Interviewer: The target is a PAS domain-containing protein from Streptomyces, with this sequence: MRLEMFDPAPISVVVTQGPEHRLAYMNAVYRSTFGDRPLGRTVRDAFPDLAQSGYFDIFDRVFTSGTAEVLTGVPVDLVYPGASHQVTRYFTFSMSHATTSDGRHGVLGVIVEVTEQVTAAERIRVLSEERRRAWNGCAGTPRRPSTVRWKPSATHSSPTS

The starting binder is: NDALEILDGLSKFFSTPEDLIDALTNSIKALEESAKTSDPSTKEPLEEAIEAVKAILEAAKEEQAAQ

The predicted pose of the binder on its target:
């Protein structure tokens, strides 16, 4: 049984300014998650490990179109603060257009980590596929079980009672 | 209170309260659309994030109304 979480999940917040997407603001959660990157640096310069990933194209699209966009549950490979090597973590990015204090255009980013949820869902899918293959591996058995006992308890983590 | 701290930081970079409110509103709408189509396992952190952004939005609206 999972305890109900009373505090909201921490969110990372970022603001960029200009067509080069220069970092103007990061909240504490952003800095602890992605690293304390120098303000004034472009996002591409601040995260050179991600330069080939295409993730920063969302900044260009939102800046140009003025339309908010979401990248859902995408993998981000980075050497995170305190890590000794690159790991994959999963995030949902919500990016919206901003008009900032000097009349410049920018992007407001809200970022939510979903790593545990993505990896748990993947494990359940793998286990379900293994059980289905084991079932089919009994070829020629005309078995229709009245009850299928494949459901791991962890998948049914309810968010609230 | 994280919402007030984030609002304080954001308000320094937006030209008007209306601009900040618009950006937060659009972020919430985008997150809500994502949550509608999300797998049940990834929906909870999105809903919690939506509530966090809504708290910032409400604080921004209260500050605007007090002017």
């Amino acid at each position: 049984m999972r305890l109900e979480m009373f505090d909201p999940a921490p969110i990372s917040v970022v603001v960029t300014q200009g067509p080069e997407h220069r970092l103007a603001y990061m909240n504490a959660v952003y800095r602890s998650t992605f690293g304390d990157r120098p303000l004034g640096r472009t996002v591409r310069d601040a995260f050179p490990d991600l330069a080939q990933s295409g993730y920063f194209d969302i900044f260009d699209r939102v800046f140009t179109s003025g339309t908010a966009e979401v990248l859902t549950g995408v993998p981000v490979d980075l050497v995170y603060p305190g890590a000794s090597h690159q790991v994959t973590r999963y995030f949902t990015f919500s990016m919206s257009h901003a008009t900032t204090s000097d009349g410049r255009h920018g992007v407001l980013g809200v970022i939510v980590e979903v790593t545990e949820q993505v990896t748990a869902a993947e494990r359940i899918r793998v286990l379900s596929e293994e059980r289905r293959r084991a079932w089919n591996g009994c070829a020629g058995t005309p078995r229709r079980p009245s009850t299928v006992r494949w459901k791991p308890s962890a998948t049914h983590s309810s968010p609230t009672s | 209170n994280d919402a007030l701290e984030i609002l304080d930081g954001l308000s320094k970079f937006f030209s008007t309260p209306e601009d900040l409110i618009d950006a937060l509103t659009n972020s919430i709408k985008a997150l809500e659309e994502s949550a509608k189509t999300s797998d049940p396992s990834t929906k909870e952190p999105l809903e919690e994030a939506i509530e966090a952004v809504k708290a910032i939005l409400e604080a921004a609206k209260e500050e605007q109304a007090a002017q």

Designer: All structures and outcomes here are computed, and no experiment supports what is said about binding.

Interviewer: The first round makes the binder mutations K12A and E44V. What happens?

Designer: The design ranks about level with the start, which remains the incumbent. Lysine and alanine at binder position 12 both just graze target S101, and position 44 has no lasting contact either way. Neither charge seems to contribute much.

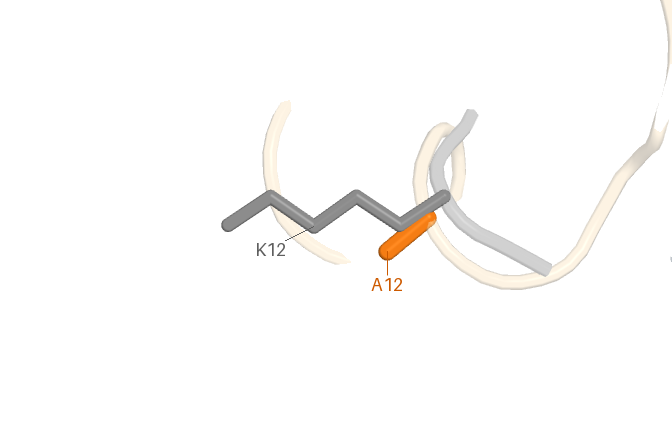
Close-up of K12A, with the old side chain gray and the new one orange; target residues, blue in these views, are too distant to appear here. Here and below, any dashes link polar atoms that lie close in one sampled model; the text follows the consensus of the predictions, so the two can differ.

Interviewer: What about K12L with T42P?

Designer: The pair underperforms in silico and is dropped. Leucine only brushes target S101, as lysine does. In the binder's third helix, T42 rests against target Q117, whereas proline makes only faint contact with Q117 and V114. That loosening may be the cost, though the mutations aren't tested separately.

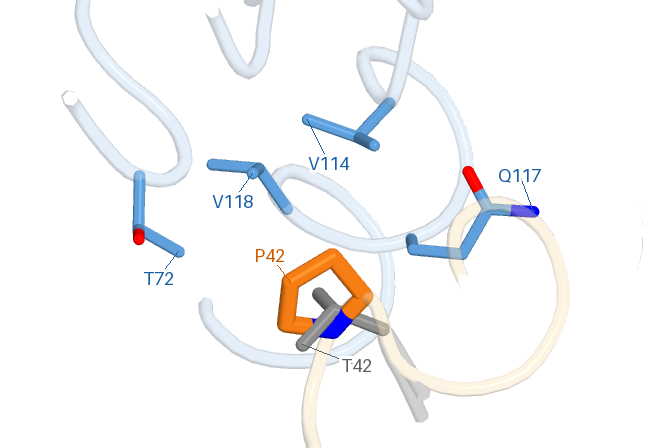
Close-up of T42P with target T72, V114, Q117 and V118.

Interviewer: And F13T together with S15E?

Designer: Predicted binding is stronger, and this becomes the incumbent. At the end of the binder's first helix, F13 lies against target A24 and Y25. The smaller threonine meets V15 and Y25, keeping the backbone hydrogen bond to target S101. In the following loop, S15 bonds to the backbone of target T100, while glutamate contacts target S101 and D102 and bonds to the backbone of D102 and G103.

The binder may fit this target loop better, although its A23 and S27 lose backbone bonds to target S96 and S94. Neither mutation can take the credit alone.

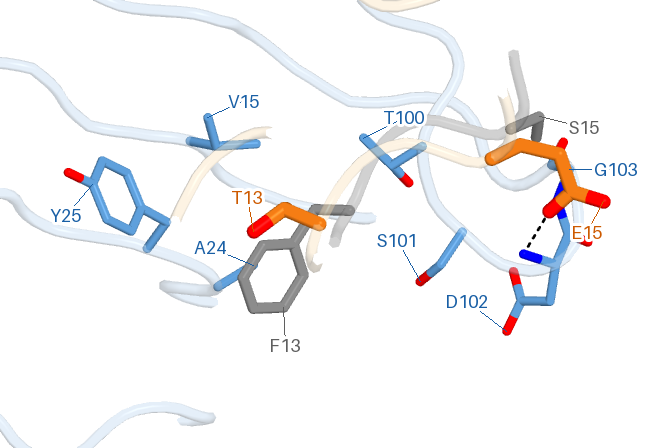
Close-up of F13T and S15E with target V15, A24, Y25 and T100 through G103.

Interviewer: How does the charge reversal E48R fare?

Designer: Predicted affinity holds steady, so the incumbent stays. Both side chains lie against target A9 from the third helix, and arginine adds a hydrogen bond to the backbone of target D7. Charge seems unimportant here, perhaps because either residue can offer its hydrocarbon stem to the alanine.

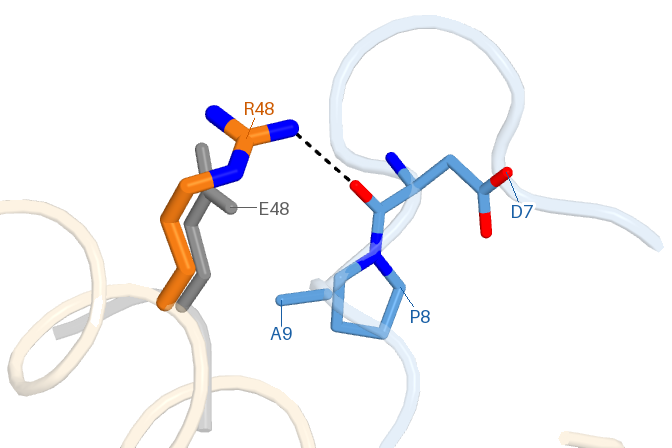
Close-up of E48R with target D7, P8 and A9.

Interviewer: What does G9E do in the first helix?

Designer: It ties with the incumbent and isn't kept. Glycine hardly reaches target Y25, while glutamate settles against it. However, binder T13 loses its own contact with that ring, so one contact may simply replace another.

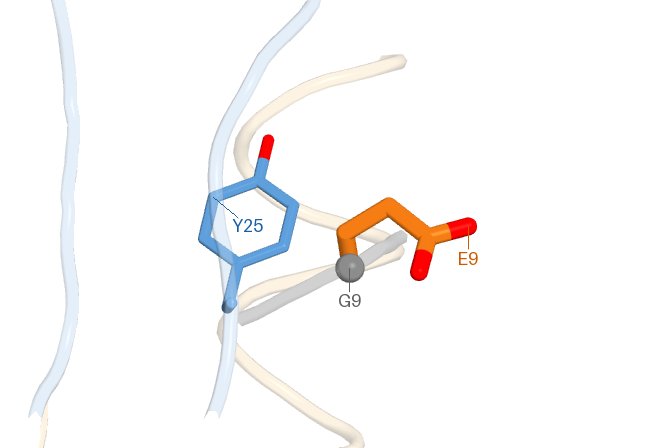
Close-up of G9E with target Y25.

Interviewer: And D39T, in the loop before the third helix?

Designer: The ranking doesn't move, and D39 stays. Neither residue holds a contact with the target. Elsewhere, backbone hydrogen bonds appear between binder E15 and target T99 and between binder A23 and target S96, without any net benefit.

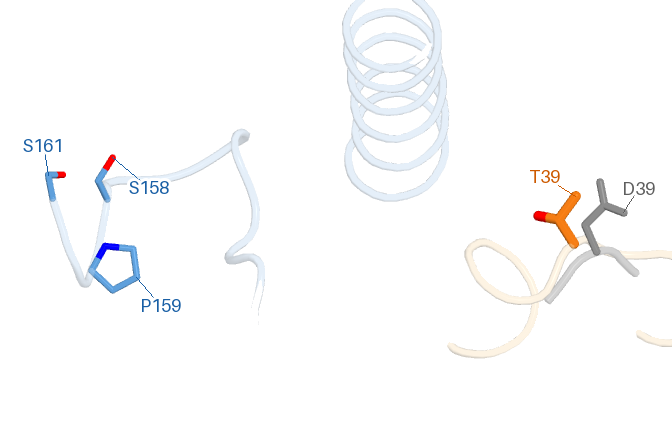
Close-up of D39T with target S158, P159 and S161.

Interviewer: What comes of S41H with A55I?

Designer: Predicted binding is much the same, so neither is adopted. Both sit in the third helix. S41 skims target Q117, while histidine reaches target A121. Isoleucine finds target F6, where A55 has no steady partner. These additions may be too peripheral to matter.

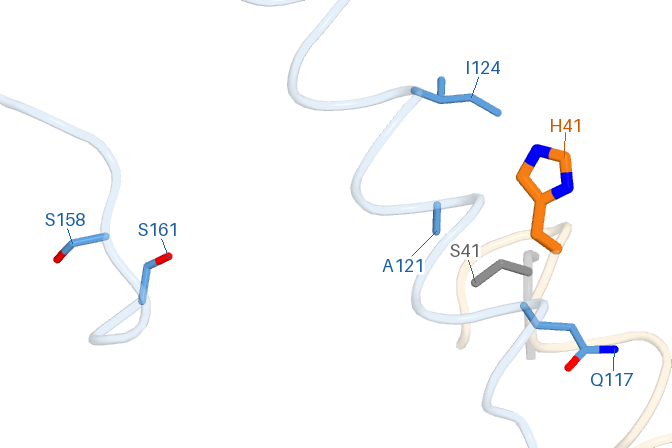
Close-up of S41H with target Q117, A121, I124, S158 and S161.

Interviewer: And S41Q with A55V, at the same positions?

Designer: Another draw in silico, leaving the incumbent in place. Glutamine trades serine's light touch on target Q117 for a hydrogen bond to the backbone of A121. Valine, like alanine, finds no stable partner. An exposed hydrogen bond often gains little, since water can satisfy the same groups.

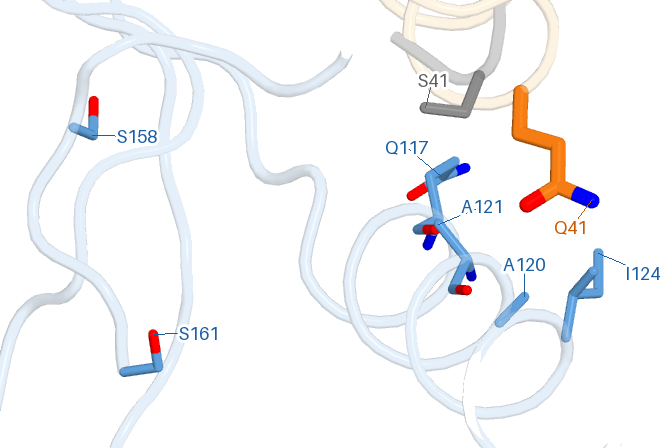
Close-up of S41Q with target Q117, A120, A121, I124, S158 and S161.

Interviewer: How about L24Q and L46Y?

Designer: Predicted affinity falls, and both are discarded. In the second helix, glutamine presses against target L108, which L24 only grazes. In the third, tyrosine turns a faint contact with target T92 into a hydrogen bond and also meets V114. But binder S27 loses its bond to target S94, and binder S34 leaves target V70. Possibly the polar glutamine suits that greasy spot poorly, or the tyrosine's bulk shifts the helices.

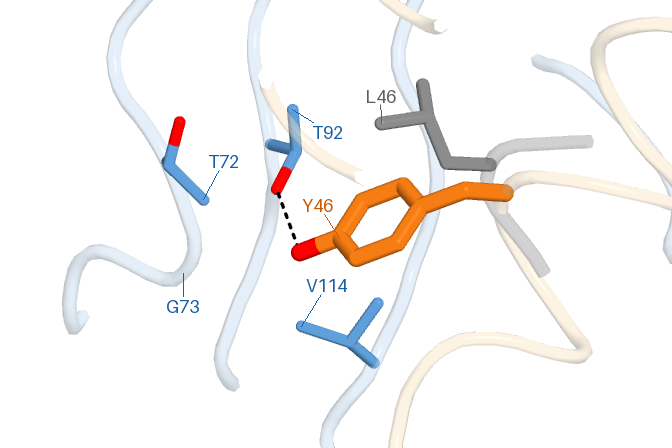
Close-up of L46Y with target T72, G73, T92 and V114.

Interviewer: What happens with T42N and A59W?

Designer: This design ranks lower and is set aside. T42 sits against target T72 in the incumbent, while asparagine only brushes T72, G73, T92 and V114. Tryptophan, late in the third helix, scarcely reaches target M1, where alanine has no contact. Binder S34 also loses its bond to target T72, and binder A49 leaves target V112. As with proline, replacing T42 may loosen this region, but the tryptophan could share the blame.

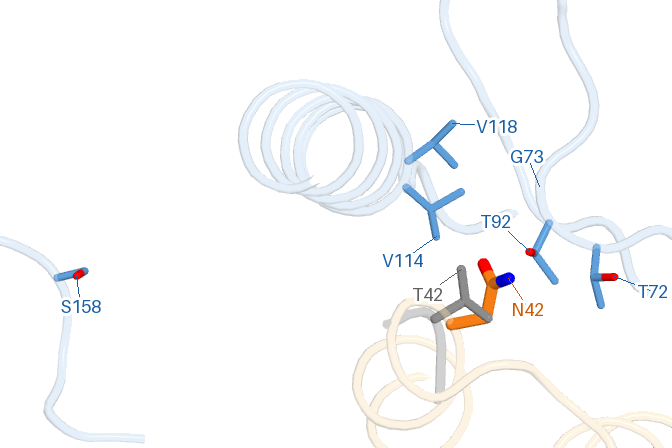
Close-up of T42N with target T72, G73, T92, V114, V118 and S158.

Interviewer: And S41P alone?

Designer: It performs on a par with the incumbent, so serine stays. Proline nestles against target Q117 and A121, where serine has only a glancing contact with Q117. Proline is often tolerated at the start of a helix, which may explain why it costs nothing.

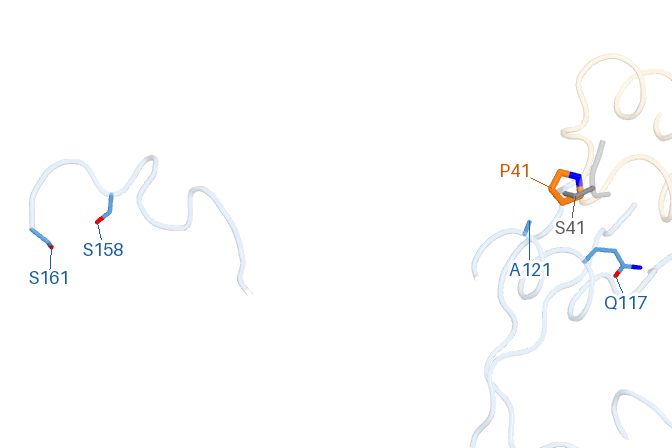
Close-up of S41P with target Q117, A121, S158 and S161.

Interviewer: What is the result of F14Y with D19F?

Designer: Weaker predicted binding, so neither goes forward. In the binder's loop, tyrosine keeps phenylalanine's contacts with target A98 and T99 and adds T100. In the second helix, F19 lies against target T99 just as D19 does. The contacts don't explain the decline.

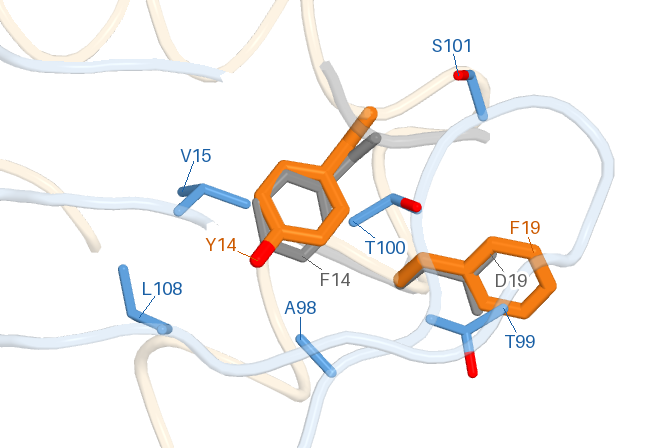
Close-up of F14Y and D19F with target V15, A98 through S101, and L108.

Interviewer: What about L4I?

Designer: There is no real change in silico, and the incumbent stands. Neither isomer keeps a contact with the target from this spot early in the first helix, so the interface probably feels little difference.

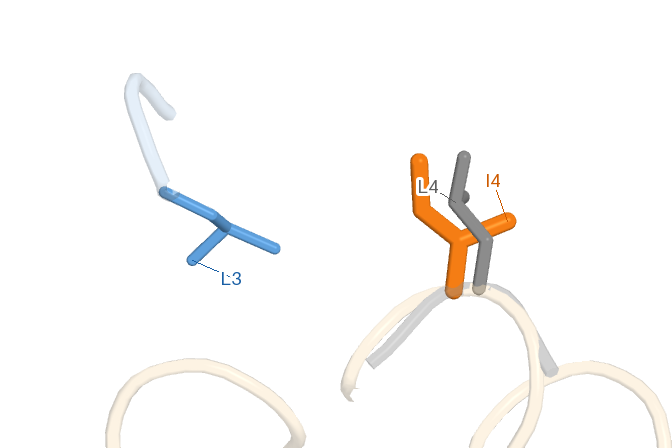
Close-up of L4I with target L3.

Interviewer: And E5D with L24F?

Designer: That combination ranks lower and is left behind. In the first helix, E5 brushes target Y25, N27 and A28, and the shorter aspartate loses even that. Phenylalanine makes fuller contact with target L108 than L24 does. Both a polar and an aromatic replacement for L24 now appear in poorer designs, suggesting that leucine's shape matters, though each comes with another mutation.

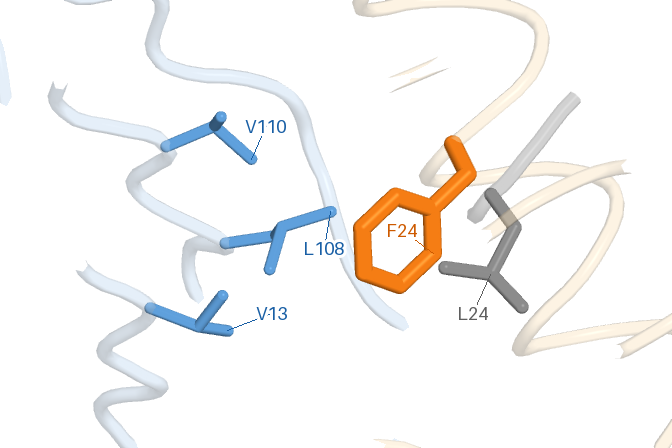
Close-up of L24F with target V13, L108 and V110.

Interviewer: How do T13I and E15S compare?

Designer: They come out even with the incumbent, which keeps T13 and E15. Isoleucine preserves threonine's contacts with target V15 and Y25 and the backbone bond to S101. Serine bonds to the backbone of target D102 but lacks glutamate's link to G103. So glutamate appears dispensable, at least beside isoleucine. Threonine and isoleucine both branch at the beta carbon, and that compact shape may suit the site better than phenylalanine.

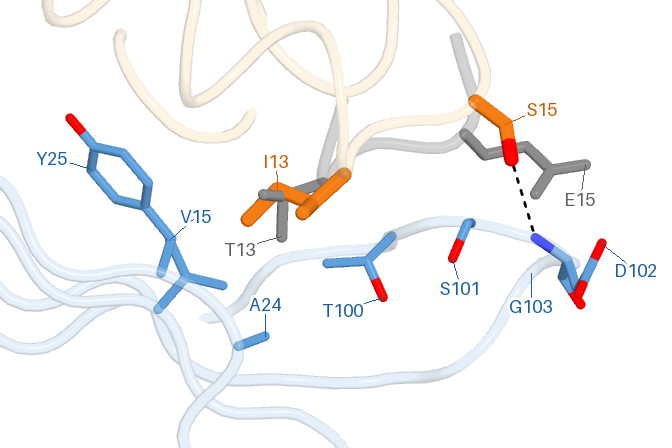
Close-up of T13I and E15S with target V15, A24, Y25 and T100 through G103.

Interviewer: What does P45T do in the third helix?

Designer: It outperforms the incumbent in silico and takes its place. Proline lies against target V114 and Q117, while threonine hydrogen-bonds to Q117. Threonine also restores the backbone NH that proline lacks, which may let the helix sit more comfortably. The backbone bonds to target T99 and S96 return, but they also appear in rounds with no gain, so they are unlikely to be the whole explanation.

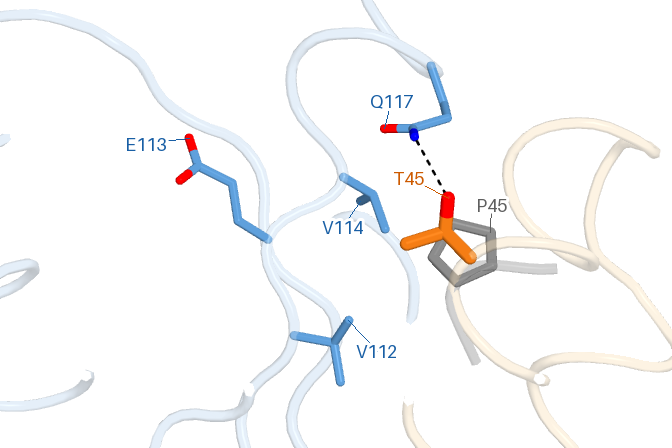
Close-up of P45T with target V112, E113, V114 and Q117.

Interviewer: And D19E with A23S, in the second helix?

Designer: Predicted affinity is essentially unchanged, and the pair isn't retained. Glutamate adds a hydrogen bond to target T99, which aspartate only leans against. Serine keeps alanine's backbone bond to target S96 and adds bonds to S96 and the backbone of H97, but gives up contact with L108. The polar gains may just offset that loss and the cost of shedding water.

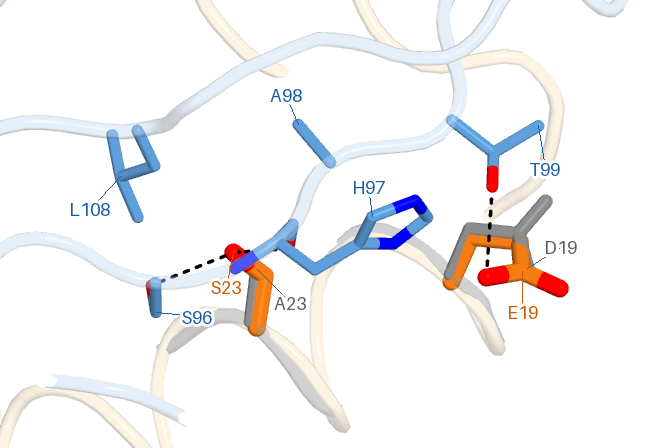
Close-up of A23S and D19E with target S96 through T99 and L108.

Interviewer: What about S41Q by itself on this incumbent?

Designer: It ranks neither higher nor lower, so S41 remains. Serine now rests against target Q117, and glutamine does the same. Position 41 seems indifferent to every side chain tried.

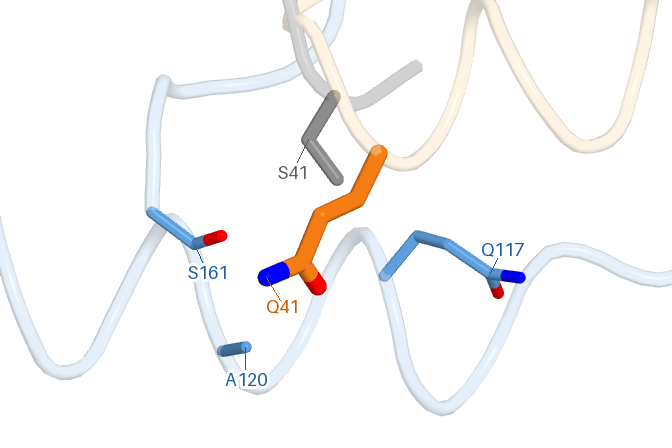
Close-up of S41Q with target Q117, A120 and S161.

Interviewer: And T45Y?

Designer: Predicted binding is comparable, and threonine is retained. Tyrosine gives up the hydrogen bond to target Q117 and spreads across A9, V112 and Q117, while binder N1 gains bonds to the backbone of target A9 and I11. The Q117 bond therefore looks replaceable. What both residues may offer is contact with Q117 without a proline in the helix.

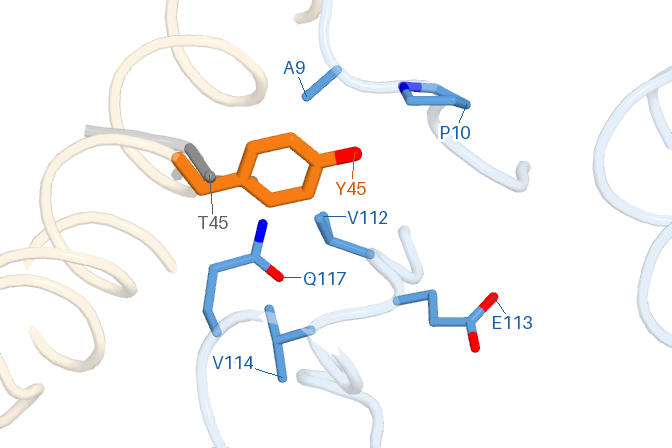
Close-up of T45Y with target A9, P10, V112, E113, V114 and Q117.

Interviewer: Which design is best overall?

Designer: The one carrying F13T, S15E and P45T. It ranks far higher than the start, and its interface is predicted with confidence. Its sequence is: NDALEILDGLSKTFETPEDLIDALTNSIKALEESAKTSDPSTKETLEEAIEAVKAILEAAKEEQAAQ

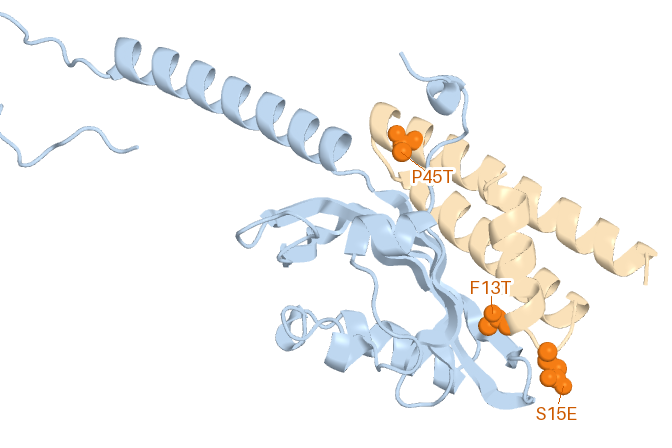
The whole final complex, with the target pale blue, the binder pale orange and side chains that differ from the start as orange spheres.

Interviewer: What does this target want from a binder?

Designer: The predictions favor hydrophobic contact across its strands, supported by hydrogen bonds. Binder I6 and L10 cover target I11, V13 and Y25, and binder F14 meets target A98. Binder L46, A49 and A52 lie along target T92, V112, P8 and I11. Small residues in the second helix supply hydrogen bonds, from binder A23, S27 and S34 to target S96, S94 and T72 respectively. Most of these positions are never varied, so their importance is inferred from contacts.

The mutations point toward a compact, branched residue at binder position 13, alongside glutamate or serine at 15 to bond with the backbone of the target's loop. At 45, threonine or tyrosine facing target Q117 looks preferable to proline.

The predictions argue for avoiding replacement of binder L24 or T42, and for caution with tyrosine at 14 or 46 and phenylalanine at 19, though all that evidence comes from paired mutations. Extra contacts from binder positions 9, 41, 48 and 55 bring no predicted gain.